The starting design is a 64-residue minibinder that rests two helices against a largely helical patch of its target, a nucleotidyltransferase family protein from Bacilli.

Starting design: MTEEEREKELEKQATKARGLIRYLLSKGARSSEAQPVLRSLLRRIAAAPSGGSEEDRELAAAVQ

Target: MAEEAELKAIIQNDQEMLRILKIVKSLNLPDWWICAGFIRNKIWDVLHGYPSDTPLNDIDIIFFDPVDTSIETEENLNEKLHVLDSTMPWSVKNQARMHQKAGFPPFKSSQDGIAHFPELPTAIGVKLTQDGQLLIAAPWGIKELMNLIVSPTPYYQLNSQHYSIYQERLKKKDWQKTWPLLNFKDC

Folding the sequences together gives this model.
Amino acid sequence: MAEEAELKAIIQNDQEMLRILKIVKSLNLPDWWICAGFIRNKIWDVLHGYPSDTPLNDIDIIFFDPVDTSIETEENLNEKLHVLDSTMPWSVKNQARMHQKAGFPPFKSSQDGIAHFPELPTAIGVKLTQDGQLLIAAPWGIKELMNLIVSPTPYYQLNSQHYSIYQERLKKKDWQKTWPLLNFKDC
Amino acid sequence: MTEEEREKELEKQATKARGLIRYLLSKGARSSEAQPVLRSLLRRIAAAPSGGSEEDRELAAAVQ
Repeated sequence: MAEEAELKAIIQNDQEMLRILKIVKSLNLPDWWICAGFIRNKIWDVLHGYPSDTPLNDIDIIFFDPVDTSIETEENLNEKLHVLDSTMPWSVKNQARMHQKAGFPPFKSSQDGIAHFPELPTAIGVKLTQDGQLLIAAPWGIKELMNLIVSPTPYYQLNSQHYSIYQERLKKKDWQKTWPLLNFKDC
Repeated sequence: MTEEEREKELEKQATKARGLIRYLLSKGARSSEAQPVLRSLLRRIAAAPSGGSEEDRELAAAVQ
């Protein structure tokens, strides 16, 4: 409860994050969230006391539309986002089609898609409601995020078929180079 | 939990709270809706063995 208030306070007092959230809200996408590194990197920067944001490779936007799963729709949405702000590294993906790449059963919602992300601090989403209220999606909680812990989600744990993907991802990300206070735990 | 482990945890939480207060203040977060979070963070700093430094008192004054 205190940690959720802290997370919300960080986002609600960051004008750039709010601006980005308002842009995505304007698309009126079904079951939309901004997720993953957008939240994770900001919190890690804040908890490390960094005076400015570390670069983001992408801004991960997700939505859930099982009726229209075409890649053309995602490409059109990305073009709309680029028109609204050409400086942001937008990435928009329909969670109704994303299960195939990862070898999971079909997702039931965007939050279900978030639940299948590789790391607990990555499995976080945020949105603005129609009346402008900030909501957090955290199917596995925010404790690890708020305490600088990197652990796999249940689908990527040591005895799962996806654990090697998790390990390869950590090697590529090399997060401890940027965020030396991170603590890596397998469970 | 041993007393040493508890003090280590309190220090860890105080360090994070200081960073979070500095961040929020840098964004101008002194409004009535931000006050409960800021006060909770100040209490966390005060609970740690290192609490009460001149820096901590300056943070507390800035929250007001």

All structures and effects on binding described here are computed, and none has been tested experimentally.

Along the binder's first helix, Gln13 and Lys16 hydrogen-bond to target Asn147, while Leu20 and Tyr23 cover target Ile10. Binder Leu24, Lys27 and the loop residue Ala29 gather around target Asn13. From the second helix, Val37, Leu41 and Arg44 converge on target Glu6. Each round alters the parent, meaning the best design so far.

Problem: Round 1 makes the binder substitutions Lys12Ala and Tyr23Phe. Lys12 only grazes target Asn147. Tyr23 lies against target Ile10 and Val46 and hydrogen-bonds to Asp14 and the Ile10 backbone. What happens?

Solution: Predicted affinity decreases, and the parent stays. Phe23 contacts target Ile10, Lys42 and Val46, and binder Leu20 reaches target Leu47, but the tyrosine's hydrogen bonds are gone. The missing hydroxyl is a likely cause, though Lys12Ala may contribute.

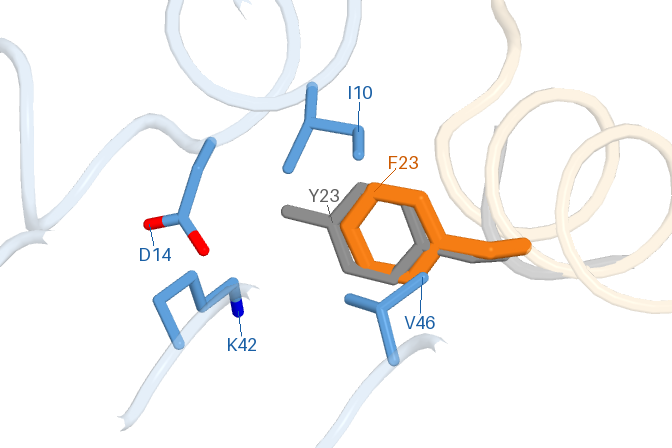
Tyr23Phe is shown with the old side chain in gray, the new in orange, and target Ile10, Asp14, Lys42 and Val46 in blue. Here and below, any dashes link polar atoms that lie close in one sampled model; the text follows the consensus of the predictions, so the two can differ.

Problem: Round 2 pairs Tyr23Asn, at the tyrosine bonded to target Asp14, with Val37Phe, at a valine touching target Ala5, Glu6 and Ala9. How does the pair fare?

Solution: It comes out far behind in the prediction and is dropped. No reliable binding pose emerges. Asparagine may be too short to replace tyrosine, or phenylalanine too large for the valine's space.

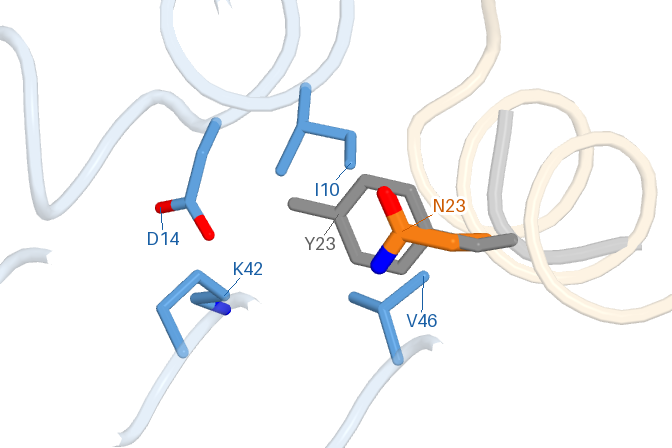
Tyr23Asn is shown beside target Ile10, Asp14, Lys42 and Val46.

Problem: Round 3 tries Lys16Leu and Leu20Trp. Lys16 hydrogen-bonds to target Asn147 and the Met146 backbone, while Leu20 rests on target Glu6 and Ile10. What is the effect?

Solution: Predicted binding is greatly reduced, so the parent stands. The binder's placement is uncertain. Lost hydrogen bonds or crowding by tryptophan could be responsible, and this round cannot separate them.

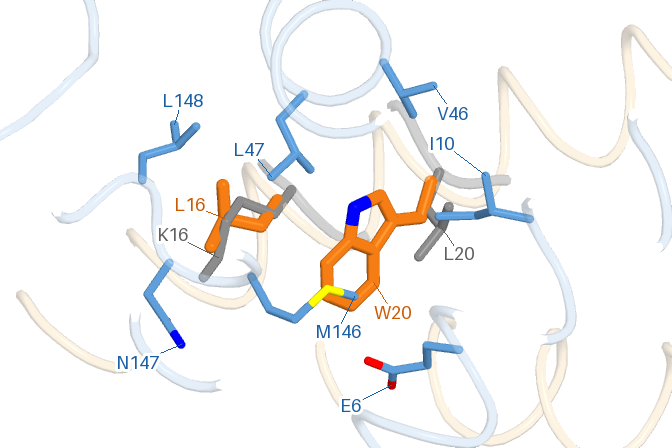
Leu20Trp and Lys16Leu appear with target Glu6, Ile10, Leu47, Met146 and Asn147.

Problem: Round 4 introduces Leu24Ile and Ala29Ile. Both original residues touch target Asn13, and Leu24 also meets target Ala9. Which way does the prediction go?

Solution: The pair is expected to hurt badly and is set aside. Without a dependable pose, one can only suggest that side chains branching near the backbone fit this region poorly.

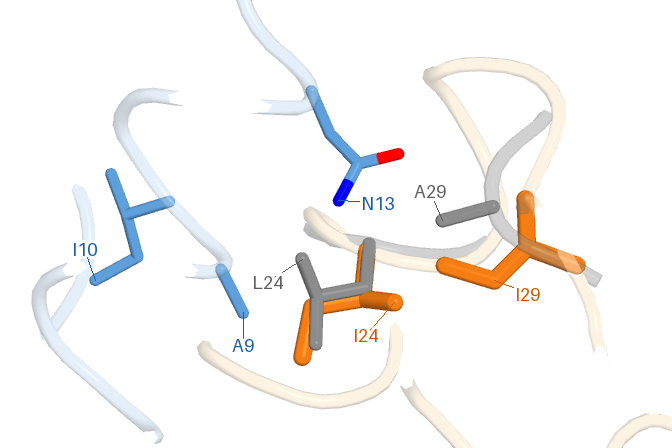
Leu24Ile and Ala29Ile are drawn with target Ala9, Ile10 and Asn13.

Problem: Round 5 combines Lys12Arg, at the fringe of target Asn147, with Tyr23Met, at the residue spanning target Ile10, Asp14 and Val46. What follows?

Solution: Predicted affinity decreases sharply, and the parent is retained. The model settles on no trustworthy arrangement. Methionine has neither ring nor hydroxyl, which makes it a plausible but unproven cause.

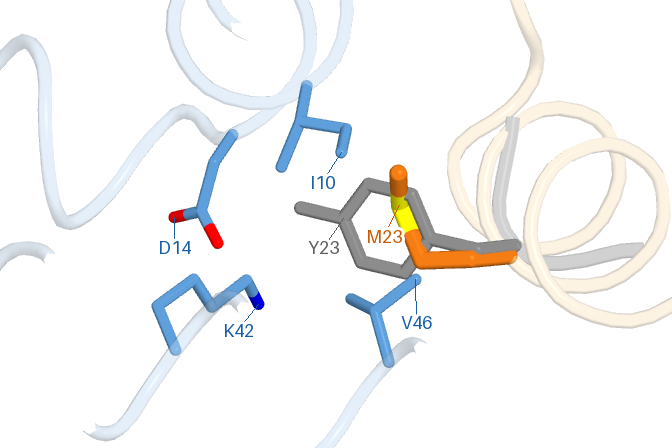
Tyr23Met is shown among target Ile10, Asp14, Lys42 and Val46.

Problem: Round 6 makes Leu41Arg and Arg44His in the second helix. Leu41 leans on target Glu6, and Arg44 forms a salt bridge with it. How does the variant compare?

Solution: Predicted binding is essentially unchanged, and the parent stays. His44 makes no lasting contact, but Arg41 both touches target Glu6 and pairs with its charge, so the relocated salt bridge probably compensates. Elsewhere, binder Lys16 gains target Leu148 and binder Val37 loses target Ala9.

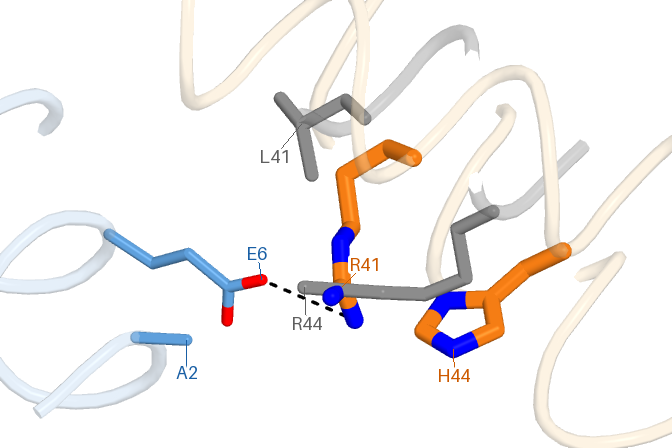
Leu41Arg and Arg44His appear with target Ala2 and Glu6.

Problem: Round 7 makes only Leu24Met, replacing the leucine against target Ala9 and Asn13. What does it do?

Solution: It is expected to hurt and is not kept. Met24 holds target Ala9 but loses Asn13, although binder Leu20 picks up target Leu47. Leucine's shape seems to suit this spot better than a flexible, unbranched chain.

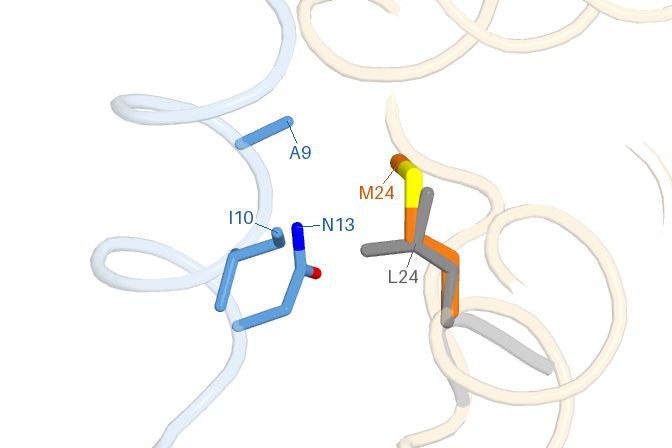
Leu24Met is shown beside target Ala9, Ile10 and Asn13.

Problem: Round 8 joins Leu24Pro, facing target Ala9 and Asn13, to Leu41Met, facing target Glu6. Where does this design land?

Solution: It falls far behind in the prediction and is discarded. Its pose is too uncertain to interpret, but proline lacks a backbone hydrogen-bond donor and may disrupt the first helix.

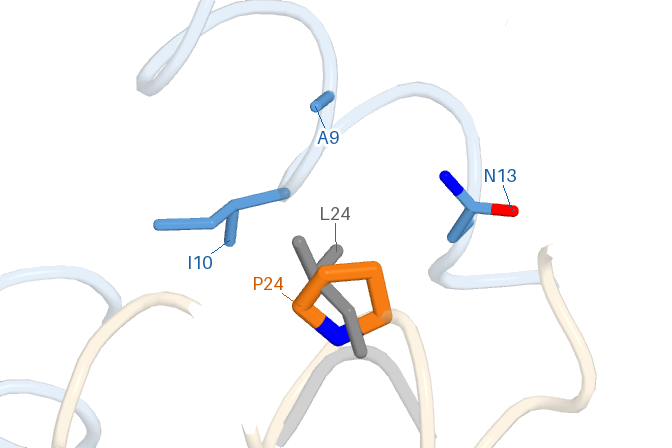
Leu24Pro is drawn with target Ala9, Ile10 and Asn13.

Problem: Round 9 tries Tyr23Ile and Ala29Asp. The tyrosine contacts target Ile10, Asp14 and Val46, and the alanine touches target Asn13. What results?

Solution: Predicted binding is much reduced, leaving the parent in place. No convincing pose is found. Losing the tyrosine, or adding a charge at a close contact, might each be costly.

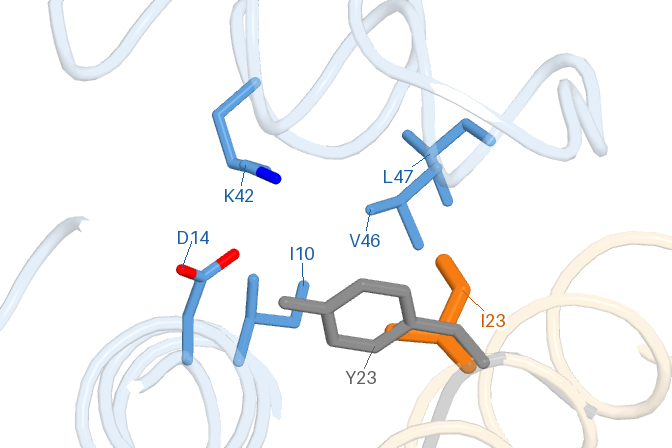
Tyr23Ile is overlaid on the parent's pose, with target Ile10, Asp14, Lys42, Val46 and Leu47.

Problem: Round 10 makes Lys16Leu alone, replacing the lysine bonded to target Met146 and Asn147. How does it fare?

Solution: Predicted affinity increases, and this becomes the parent. Leu16 nestles against target Leu47 and Leu148. Binder Lys12 now hydrogen-bonds to the target's Asn147 backbone, while binder Tyr23 loses its bond to the target's Ile10 backbone. The target's leucines apparently favor a nonpolar neighbor. This also points to Leu20Trp as the trouble in round 3.

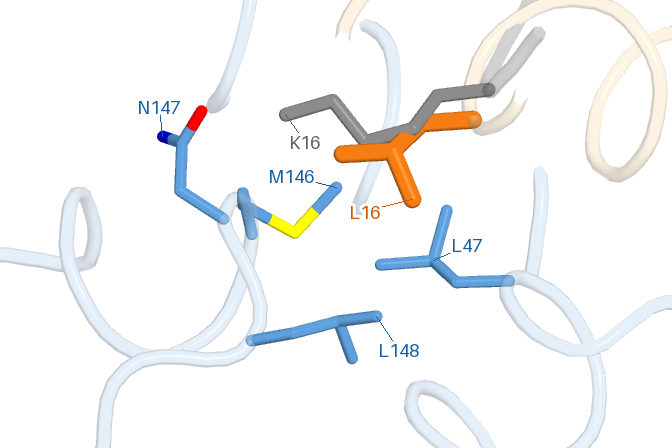
Lys16Leu is shown with target Leu47, Met146, Asn147 and Leu148.

Problem: Round 11 brings Tyr23Val and Leu41Ile. Tyr23 still covers target Ile10 and Val46 and bonds to Asp14, and Leu41 touches target Glu6. What is the outcome?

Solution: The substitutions are expected to hurt greatly, and neither is kept. Val23 retains only target Val46, whereas Ile41 still meets Glu6. Binder Leu24 gains target Ile10, but binder Leu20 and Val37 lose target Glu6 and Ala9, respectively. Valine's short reach is the likelier cause.

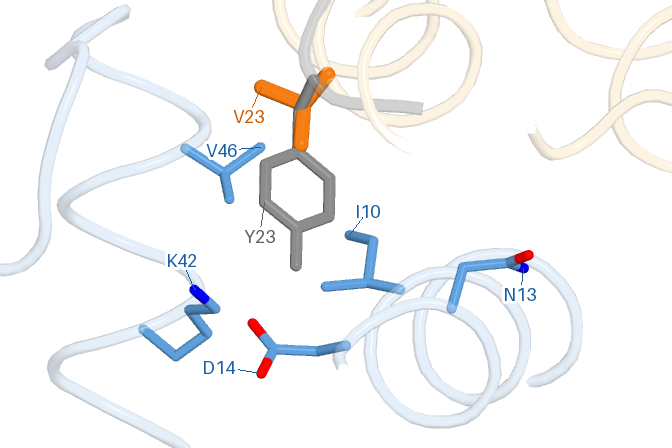
Tyr23Val appears with target Ile10, Asn13, Asp14, Lys42 and Val46.

Problem: Round 12 makes Lys12Arg and Gly19Trp in the first helix. Lys12 bonds to the backbone of target Asn147, and Gly19 scarcely reaches target Val46. What changes?

Solution: The pair comes out ahead in the prediction and is carried forward. Arg12 hydrogen-bonds to both backbone and side chain of target Asn147, and Trp19 lies over target Leu47 and Gly49. Arginine's extra donors, the added contact surface or the removal of a helix-weakening glycine could each contribute.

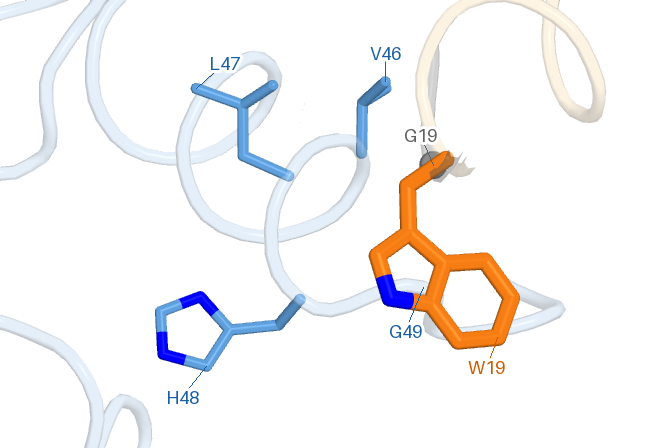
Gly19Trp is shown beside target Val46, Leu47, His48 and Gly49.

Problem: Round 13 tests Leu16Val and Lys27Ser, at residues resting on target Leu47 and Asn13, respectively. How does the prediction respond?

Solution: Predicted affinity decreases steeply, so the parent remains. Val16 still touches target Leu47, but Ser27 only brushes Asn13. Binder Trp19 gains target His48, while binder Tyr23 loses its bond to target Asp14 and binder Val37 leaves target Ala9. The shorter side chains may let the whole binder shift.

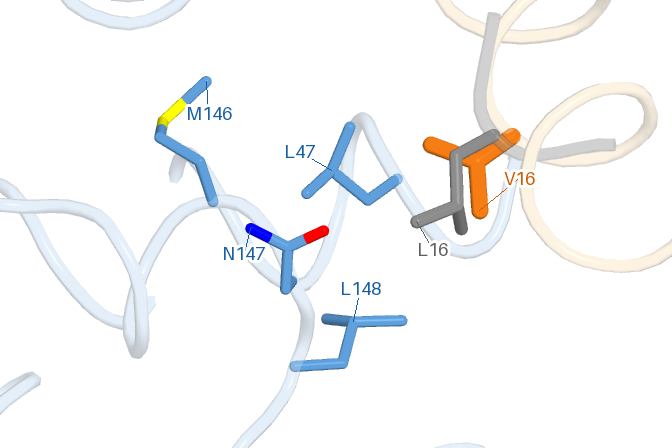
Leu16Val is drawn with target Leu47, Met146, Asn147 and Leu148.

Problem: Round 14 combines Trp19Asn and Leu20Ile. Trp19 covers target Leu47 and Gly49, and Leu20 contacts target Glu6 and Ile10. What happens here?

Solution: Predicted binding is improved, giving a new parent. Asn19 keeps the tryptophan's contacts and adds a hydrogen bond to the backbone of target Leu47. Ile20 sits against target Ile10 and Leu47, and binder Leu24 regains target Asn13. Pairing an amide with backbone and giving position 20 more nonpolar partners may both help, though neither substitution is tested alone.

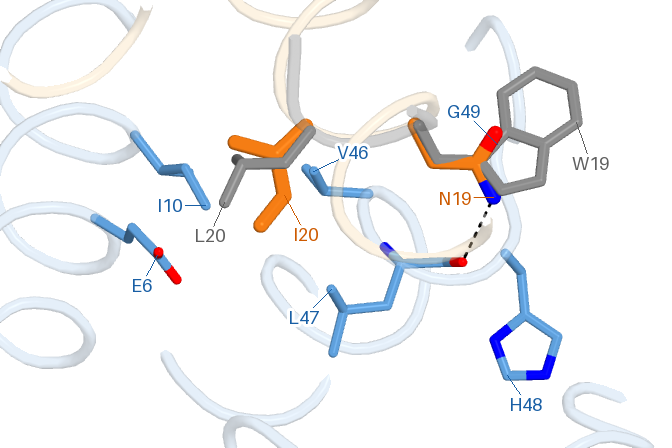
Trp19Asn and Leu20Ile appear with target Glu6, Ile10, Leu47 and Gly49.

Problem: Round 15 makes Ser32Pro and Ala34Ser, at second-helix positions with no persistent target contact. What is their effect?

Solution: The variant is about level in the prediction, and the parent stays. Pro32 remains clear of the target and Ser34 just skims target Asn13, which probably explains the similar result. Binder Tyr23 recovers its bond to the target's Ile10 backbone without evident benefit.

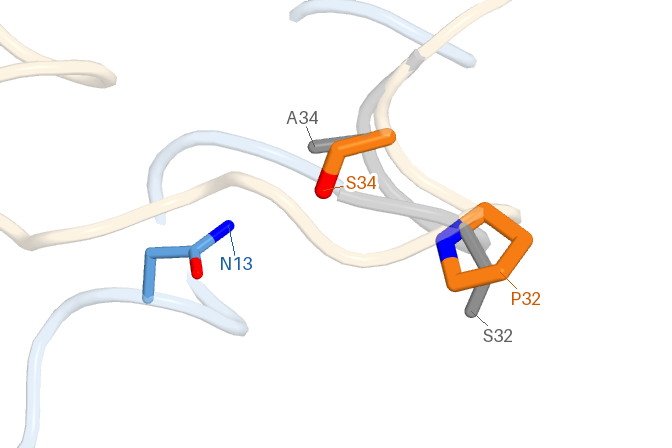
Ala34Ser and Ser32Pro are shown with target Asn13.

The best design comes from round 14 and carries Lys12Arg, Lys16Leu, Gly19Asn and Leu20Ile relative to the start. Its predicted binding is greatly improved, and its interface is modeled with confidence.

Final design: MTEEEREKELERQATLARNIIRYLLSKGARSSEAQPVLRSLLRRIAAAPSGGSEEDRELAAAVQ

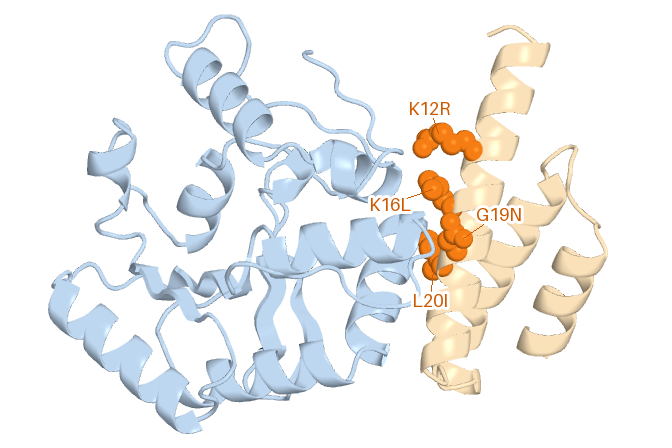
The final complex is shown with the target in pale blue, the binder in pale orange, and side chains that differ from the start as orange spheres.

Against this target, the predictions favor a binder with tyrosine at position 23, covering target Ile10 and Val46 and bonding to Asp14. Every variant replacing it falls behind, although each carries another substitution too. They also favor medium-sized nonpolar side chains along that helix: Leu16 on target Leu47, Ile20 on target Ile10 and Leu47, and Leu24 on target Ala9 and Asn13.

Around this core, the favored design places Arg12 and Gln13 at target Asn147, Asn19 at the target's Leu47 backbone, and Lys27 and Ala29 against target Asn13. Its second helix supplies a compact Val37 and an arginine for target Glu6, which can come from position 44 or 41. The predictions argue against tryptophan at binder position 20 and methionine at 24. From paired substitutions only, they also caution against proline or isoleucine at 24, larger residues at 29 or 37, and shortening 16 and 27 together.